Engineer: Which surface does the binder cover? The target is a bacterial response regulator, possibly just one domain of it, and the binder is a helical minibinder of 77 residues.

The target sequence is MAISVLLVDDEENFVETLAKRLTLRRFDIITATRADQAFAALNENPIDVVLLDVRMPDLDGIEATRTIKNAHPLVEVILLTGHASIETSLEGMEMGAFDYLLKPVNIDELVYKIEDAHRKKELQEEKIRRLAEKTDDAGGEE

The starting binder is SSPLKEFRELLYKNPSKEEIKKFLEDLFEAEAEEILEVISYYMSMYGDIVNFVRKEYRKMKTKEAIEEYLRKLIKEI

The two are predicted to dock like this:
Amino acid sequence: MAISVLLVDDEENFVETLAKRLTLRRFDIITATRADQAFAALNENPIDVVLLDVRMPDLDGIEATRTIKNAHPLVEVILLTGHASIETSLEGMEMGAFDYLLKPVNIDELVYKIEDAHRKKELQEEKIRRLAEKTDDAGGEE
Amino acid sequence: SSPLKEFRELLYKNPSKEEIKKFLEDLFEAEAEEILEVISYYMSMYGDIVNFVRKEYRKMKTKEAIEEYLRKLIKEI
């Protein structure tokens, strides 16, 4: 199954161009140019990975990471930033972001990070499934 | 090829804990920055990355500190 990616950035031309490039790489892309659209998409669709611009007019991407991880703990967030400092990167990671990537985006690097984020989600899902099987096995014997 | 790329390839093969430990034990031969990259990747994929960044990452300024953490990690796996 294709990895489902939500791309969140207020720059419409960037979003359109990057979404086309990721679609060519066989990702399922949903786009949002505003925070309300992004949160609606997360609630309405099975999203694996969010690509999230750090600076949006209506939302701080670092704070949005916290919100996303609280509401959707298995969804992984990759921050897109035009200016990376070690402090900003660490703040994102402290809020639960999987990783960050500096703009302008190198598509091969981005694909690797999306694949790694999805792999982490799969590992977490497997861990949850294994715990549920142990509980079911114990309960099923009654 | 870099230790990080090799480690990533290993993880995608669904390795046993023993295979992960063996890779990490060989990692002491690598440069400090390469070791830290692999540790950070492992913590991102399997560990508690938030706790790692808050409490451990900033302390690892020297090869000795990084190697100490690597030994601890291998023991915990």

Analyst: It covers two target helices and the loop and strand between them. One helix presents L90, M93 and E94, the connecting stretch includes F98, and the other helix presents Y112, E115, D116, R119, K120 and L123. The binder's fourth helix lies against the former helix, and its first and third helices meet the latter. Every structure and effect here comes from a model's predictions, with no binding measurements behind it.

Engineer: Take the starting binder as the parent sequence, to be replaced whenever a mutant improves on it. What does L11E do? L11, in the binder's first helix, hydrogen bonds through its backbone to target R119.

Analyst: This mutation is expected to hurt, so the parent sequence stays. The mutant cannot be placed reliably on the target, which leaves its contacts unknown. Glutamate might seem a natural partner for arginine, but the original bond uses the backbone, and a charged side chain may be poorly accommodated here.

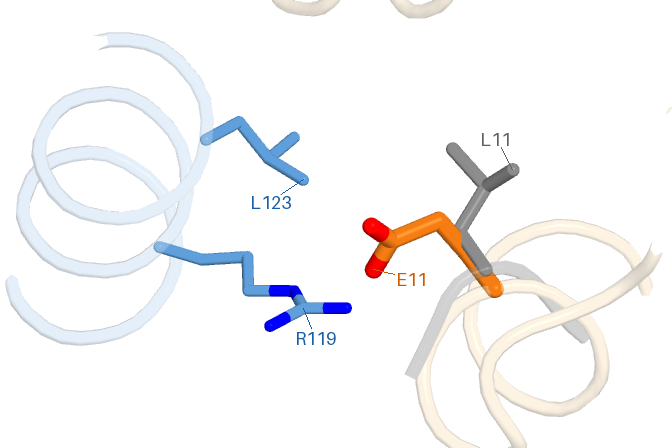
L11E is overlaid on the parent sequence's pose, with the old side chain in gray, the new one in orange, and target R119 and L123 in blue. These views use one predicted model apiece and draw its polar contacts as dashes; the text follows the consensus of the predictions, so the two can differ.

Engineer: What about S44R? In the binder's third helix, S44 makes a backbone hydrogen bond to target K120.

Analyst: It is expected to enhance affinity greatly, and it joins the parent sequence. R44 keeps the backbone bond, lies against target F98 and D99, and forms a salt bridge with D99. The likely advantage is reach: arginine can cover a nearby aromatic surface and bring a positive charge to a carboxylate that serine is too short to meet.

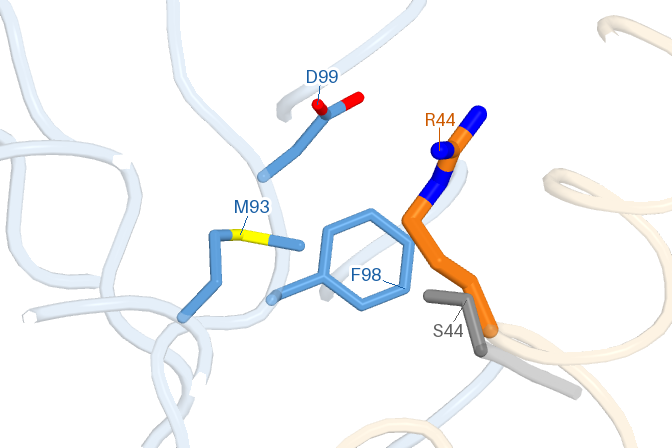
S44R is shown with target M93, F98 and D99.

Engineer: How does L11V fare, at the leucine whose backbone bonds to target R119?

Analyst: Valine is expected to help, and it is carried forward. The backbone bond persists. Elsewhere, binder R58 gains contact with target L90, while binder N14 loses its hydrogen bond to R119. A smaller nonpolar side chain may let the binder settle differently, though these contacts do not clearly explain the gain.

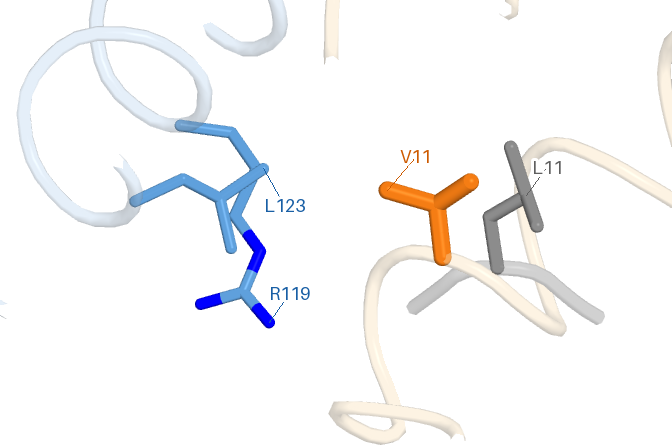
L11V appears beside target R119 and L123.

Engineer: M45, in the binder's third helix, nestles among target F98, R119, K120 and L123. What happens with M45K?

Analyst: That is expected to reduce affinity sharply, so methionine stays. No dependable bound arrangement emerges. Methionine sits against an aromatic ring, a leucine and two basic residues whose long stems offer nonpolar surface. Lysine would probably have to bury a charge there, close to other positive charges.

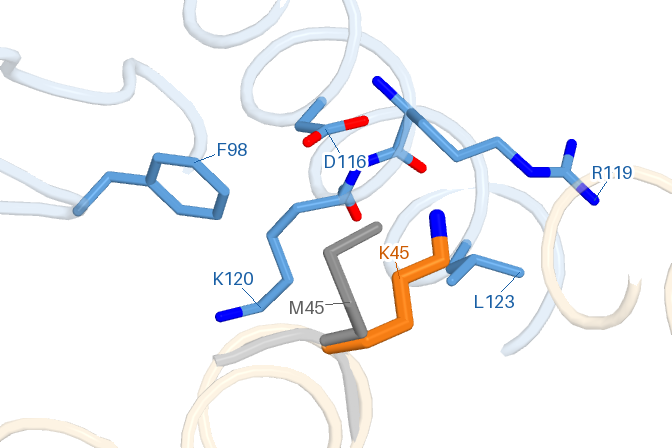
M45K is overlaid on the parent sequence's pose, among target F98, D116, R119, K120 and L123.

Engineer: And M45L, replacing the same methionine in that cluster?

Analyst: Predicted affinity is essentially unchanged, and the parent sequence keeps M45. Leucine touches the same target residues, which suggests that the site needs a nonpolar side chain of about this size and has no special requirement for sulfur.

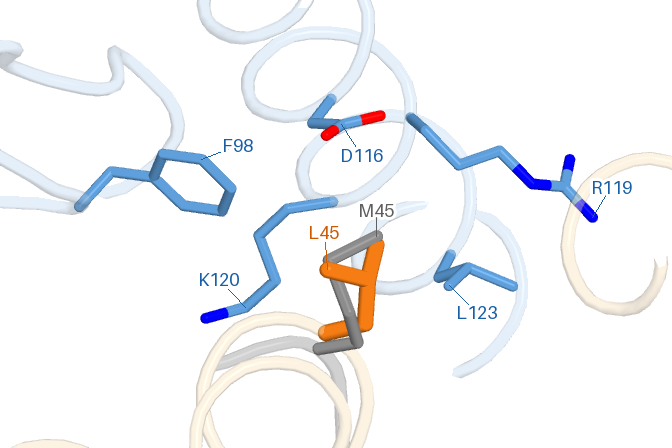
M45L is shown among target F98, D116, R119, K120 and L123.

Engineer: Y12, in the binder's first helix, hydrogen bonds to target D116 and to the backbone of E115 and D116, and it rests against R119. What does Y12N do?

Analyst: It is expected to hurt, and tyrosine is retained. N12 only grazes R119, and the hydrogen bonds disappear. Asparagine can form such bonds, but it is probably too short to reach these partners, and it has no broad ring to lay against the arginine.

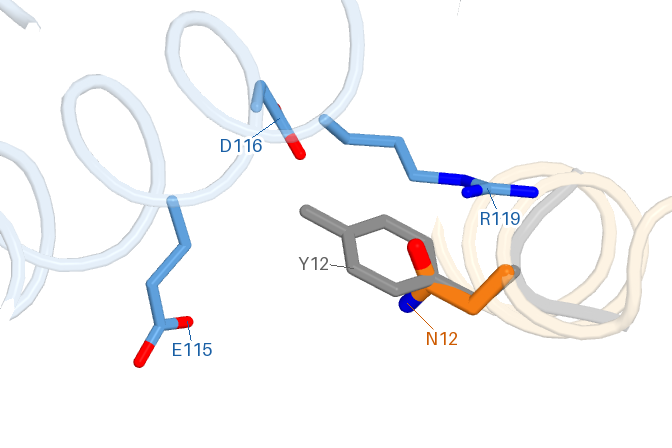
Y12N is drawn with target E115, D116 and R119.

Engineer: Consider Y12W+R58K. It changes that same tyrosine along with R58 in the binder's fourth helix, which forms salt bridges with target E87 and E94 and leans on L90.

Analyst: Together they are expected to reduce affinity substantially, and neither is kept. W12 still hydrogen bonds to D116 and lies against E115 and R119, but the bonds to the target backbone are gone. K58 loses the salt bridges and only brushes L90 and E94. Lysine's shorter reach may matter, as may tryptophan's different shape, but this mutant cannot separate the two.

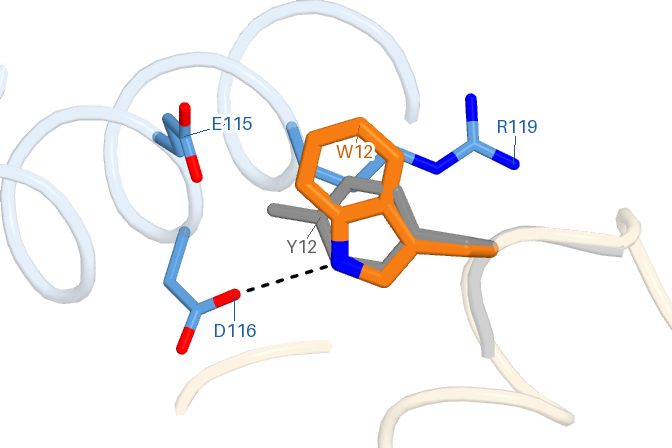
The Y12W mutation is shown with target E115, D116 and R119.

Engineer: What about R54H? Also in the binder's fourth helix, R54 rests on target E94 and hydrogen bonds to its backbone.

Analyst: No real change is expected, so the parent sequence stands. H54 keeps the contact with E94 without the hydrogen bond. That bond may contribute little, perhaps because water is an equally good partner for the groups involved.

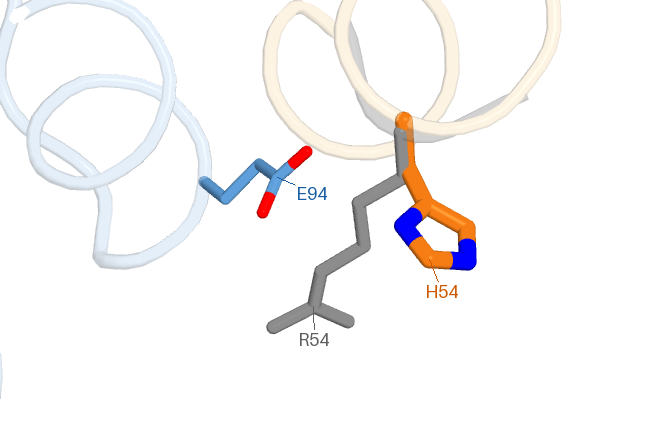
R54H appears next to target E94.

Engineer: How does V50S+R54K compare? Binder V50 sits a turn from R54, and both touch target E94, with the arginine bonding to its backbone.

Analyst: This pair is expected to enhance affinity, and both mutations enter the parent sequence. S50 and K54 each contact E94, and the hydrogen bond to its backbone now comes from the serine. A short side chain may supply that bond at less cost in flexibility than a long one. Neither mutation appears alone, though, so the credit belongs to the pair.

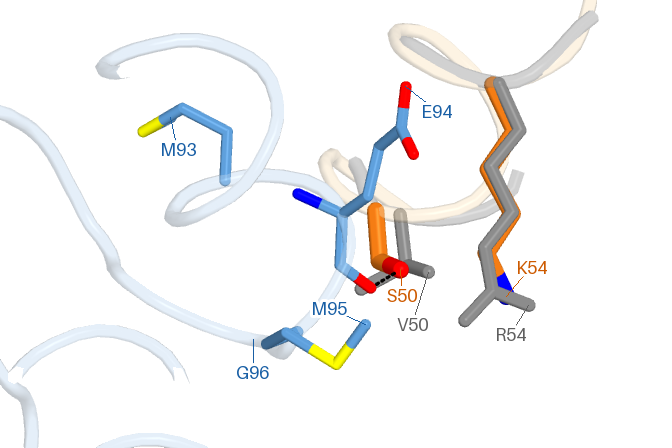
V50S+R54K is shown with target M93, E94, M95 and G96.

Engineer: R8, in the binder's first helix, lies against target Y112 and D116 and forms salt bridges with E115 and D116. What follows from R8E?

Analyst: The charge reversal is expected to hurt badly, and R8 stays. E8 puts a negative charge near D116, so attraction to this acidic patch probably turns into repulsion.

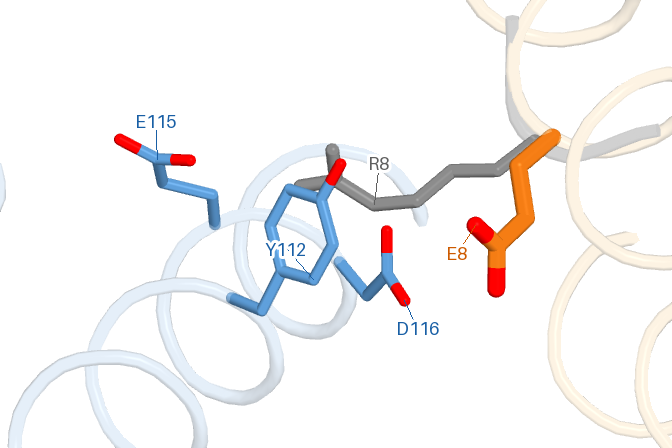
R8E is drawn with target Y112, E115 and D116.

Engineer: And V11K+Y46R? Binder V11 has the backbone bond to target R119, while Y46, in the binder's third helix, makes only glancing contact with target L123.

Analyst: This mutant is expected to reduce affinity steeply and is set aside. Its position on the target is too uncertain to read contacts from. Both mutations add positive charge near the target's basic R119 and K120, so repulsion is plausible, but either or both could be responsible.

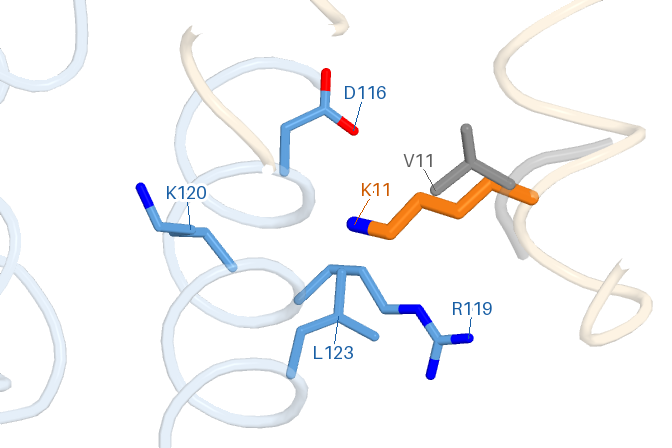
The V11K mutation is overlaid on the parent sequence's pose, near target D116, R119, K120 and L123.

Engineer: What does R8G do, replacing the arginine that meets target Y112, E115 and D116?

Analyst: Glycine is expected to hurt a great deal, so arginine remains. G8 has no lasting contact with the target. Since this loss arises without a repelling charge, the arginine's own interactions appear important, although glycine may also loosen the helix.

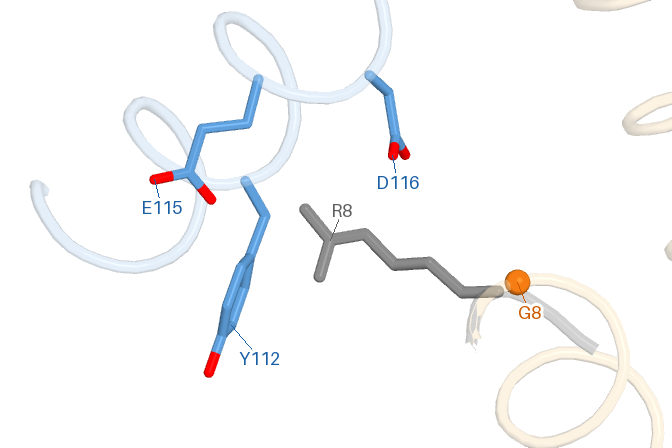
R8G appears with target Y112, E115 and D116.

Engineer: Binder M45 now touches target D116 as well as F98, R119, K120 and L123. How does M45R fare?

Analyst: It is expected to reduce affinity severely and is not adopted. As with lysine, the prediction settles on no trustworthy complex. Leucine is tolerated and both basic residues are not, so the likely problem is a positive charge in a largely nonpolar site, even with D116 nearby.

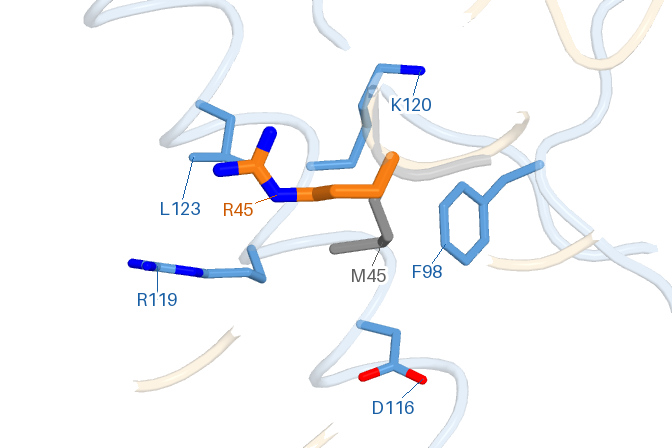
M45R is overlaid on the parent sequence's pose, among target F98, D116, R119, K120 and L123.

Engineer: Y41, in the binder's third helix, rests on target D116 and hydrogen bonds to it. What about Y41F?

Analyst: Expected affinity stays about level, and Y41 is kept. F41 still lies against D116 but lacks the hydrogen bond, and binder M45 loses its contact with D116. The hydroxyl seems dispensable, perhaps because binder R8 and Y12 also give that aspartate polar partners.

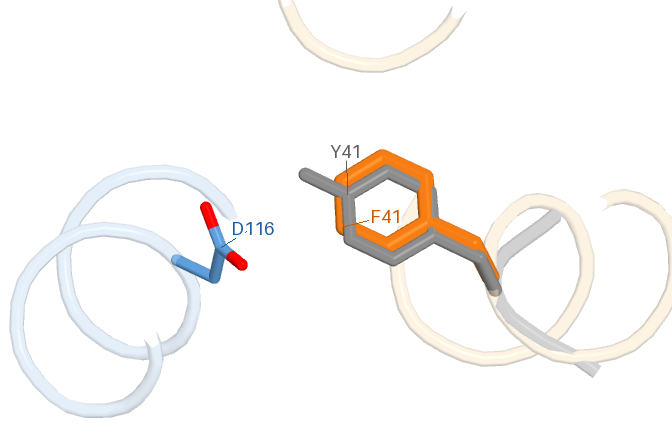
Y41F is shown beside target D116.

Engineer: What happens with E56D? E56, in the binder's fourth helix, has no persistent contact with the target.

Analyst: It is expected to hurt, so glutamate stays. D56 does not engage the target either, but binder V53 loses contact with target L90. Aspartate favors helices less than glutamate does, so an indirect effect on this helix is possible.

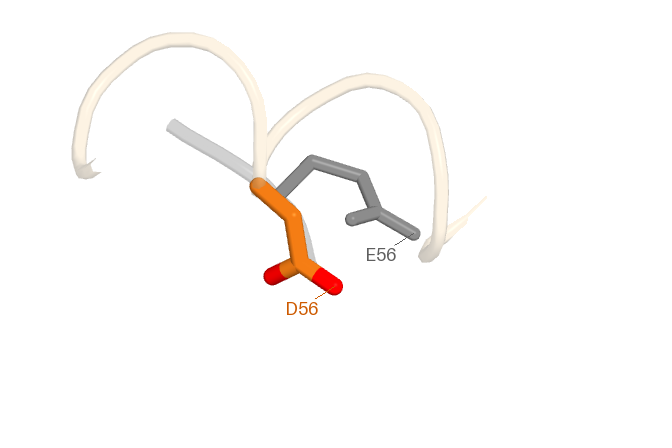
E56D is shown with no target residue close enough to draw.

Engineer: And I77V? I77 lies in the loop at the binder's end and makes no regular target contact.

Analyst: That is expected neither to help nor to hurt, and the parent sequence is unchanged. V77 likewise stays out of the interface, presumably why trimming it matters so little.

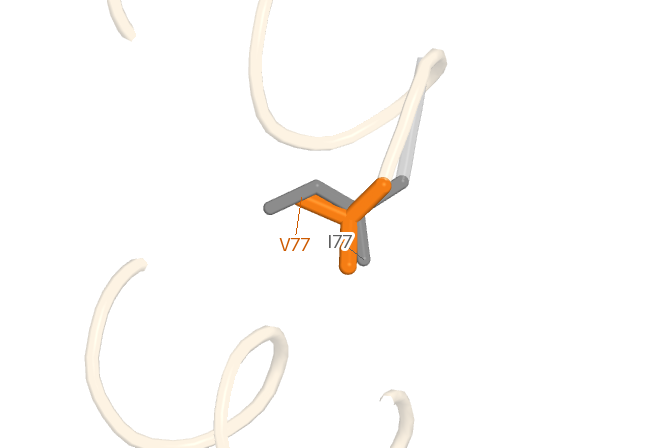
I77V is shown without any target residue in drawing range.

Engineer: Which design ranks best overall?

Analyst: The one carrying L11V+S44R+V50S+R54K, a combination expected to enhance affinity greatly over the start, with a confidently predicted interface.

Its sequence is SSPLKEFRELVYKNPSKEEIKKFLEDLFEAEAEEILEVISYYMRMYGDISNFVKKEYRKMKTKEAIEEYLRKLIKEI

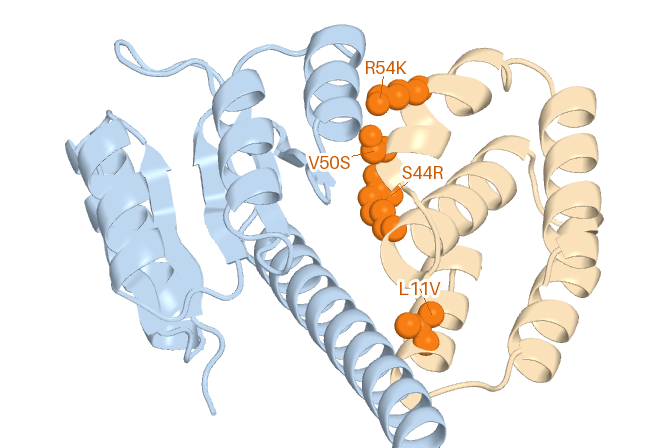
The whole final complex shows the target in pale blue and the binder in pale orange, with side chains that differ from the start as orange spheres.

Engineer: So what does this target want from a binder?

Analyst: The predictions favor a nonpolar center flanked by long side chains that reach acidic residues. At the center, binder position 45 takes methionine or leucine against target F98 and its neighbors. Arginine at 44 reaches target D99, while arginine at 8 and tyrosine at 12 engage target E115 and D116. Position 41 accepts tyrosine or phenylalanine, and valine is the preferred residue among those seen at 11.

Along the binder's fourth helix, I49, V53 and Y57 cover target L90 and M93, though no mutant probes them. S50 and K54 are favored as a pair beside target E94, and R58 bridges to target E87 and E94, with its separate contribution unresolved.

The predictions disfavor positive charge at 45, glutamate or glycine at 8, glutamate at 11 and asparagine at 12, along with the pairs Y12W+R58K and V11K+Y46R. They also disfavor aspartate at 56, so even a conservative change outside the contacts deserves caution when it sits in a helix that carries the interface.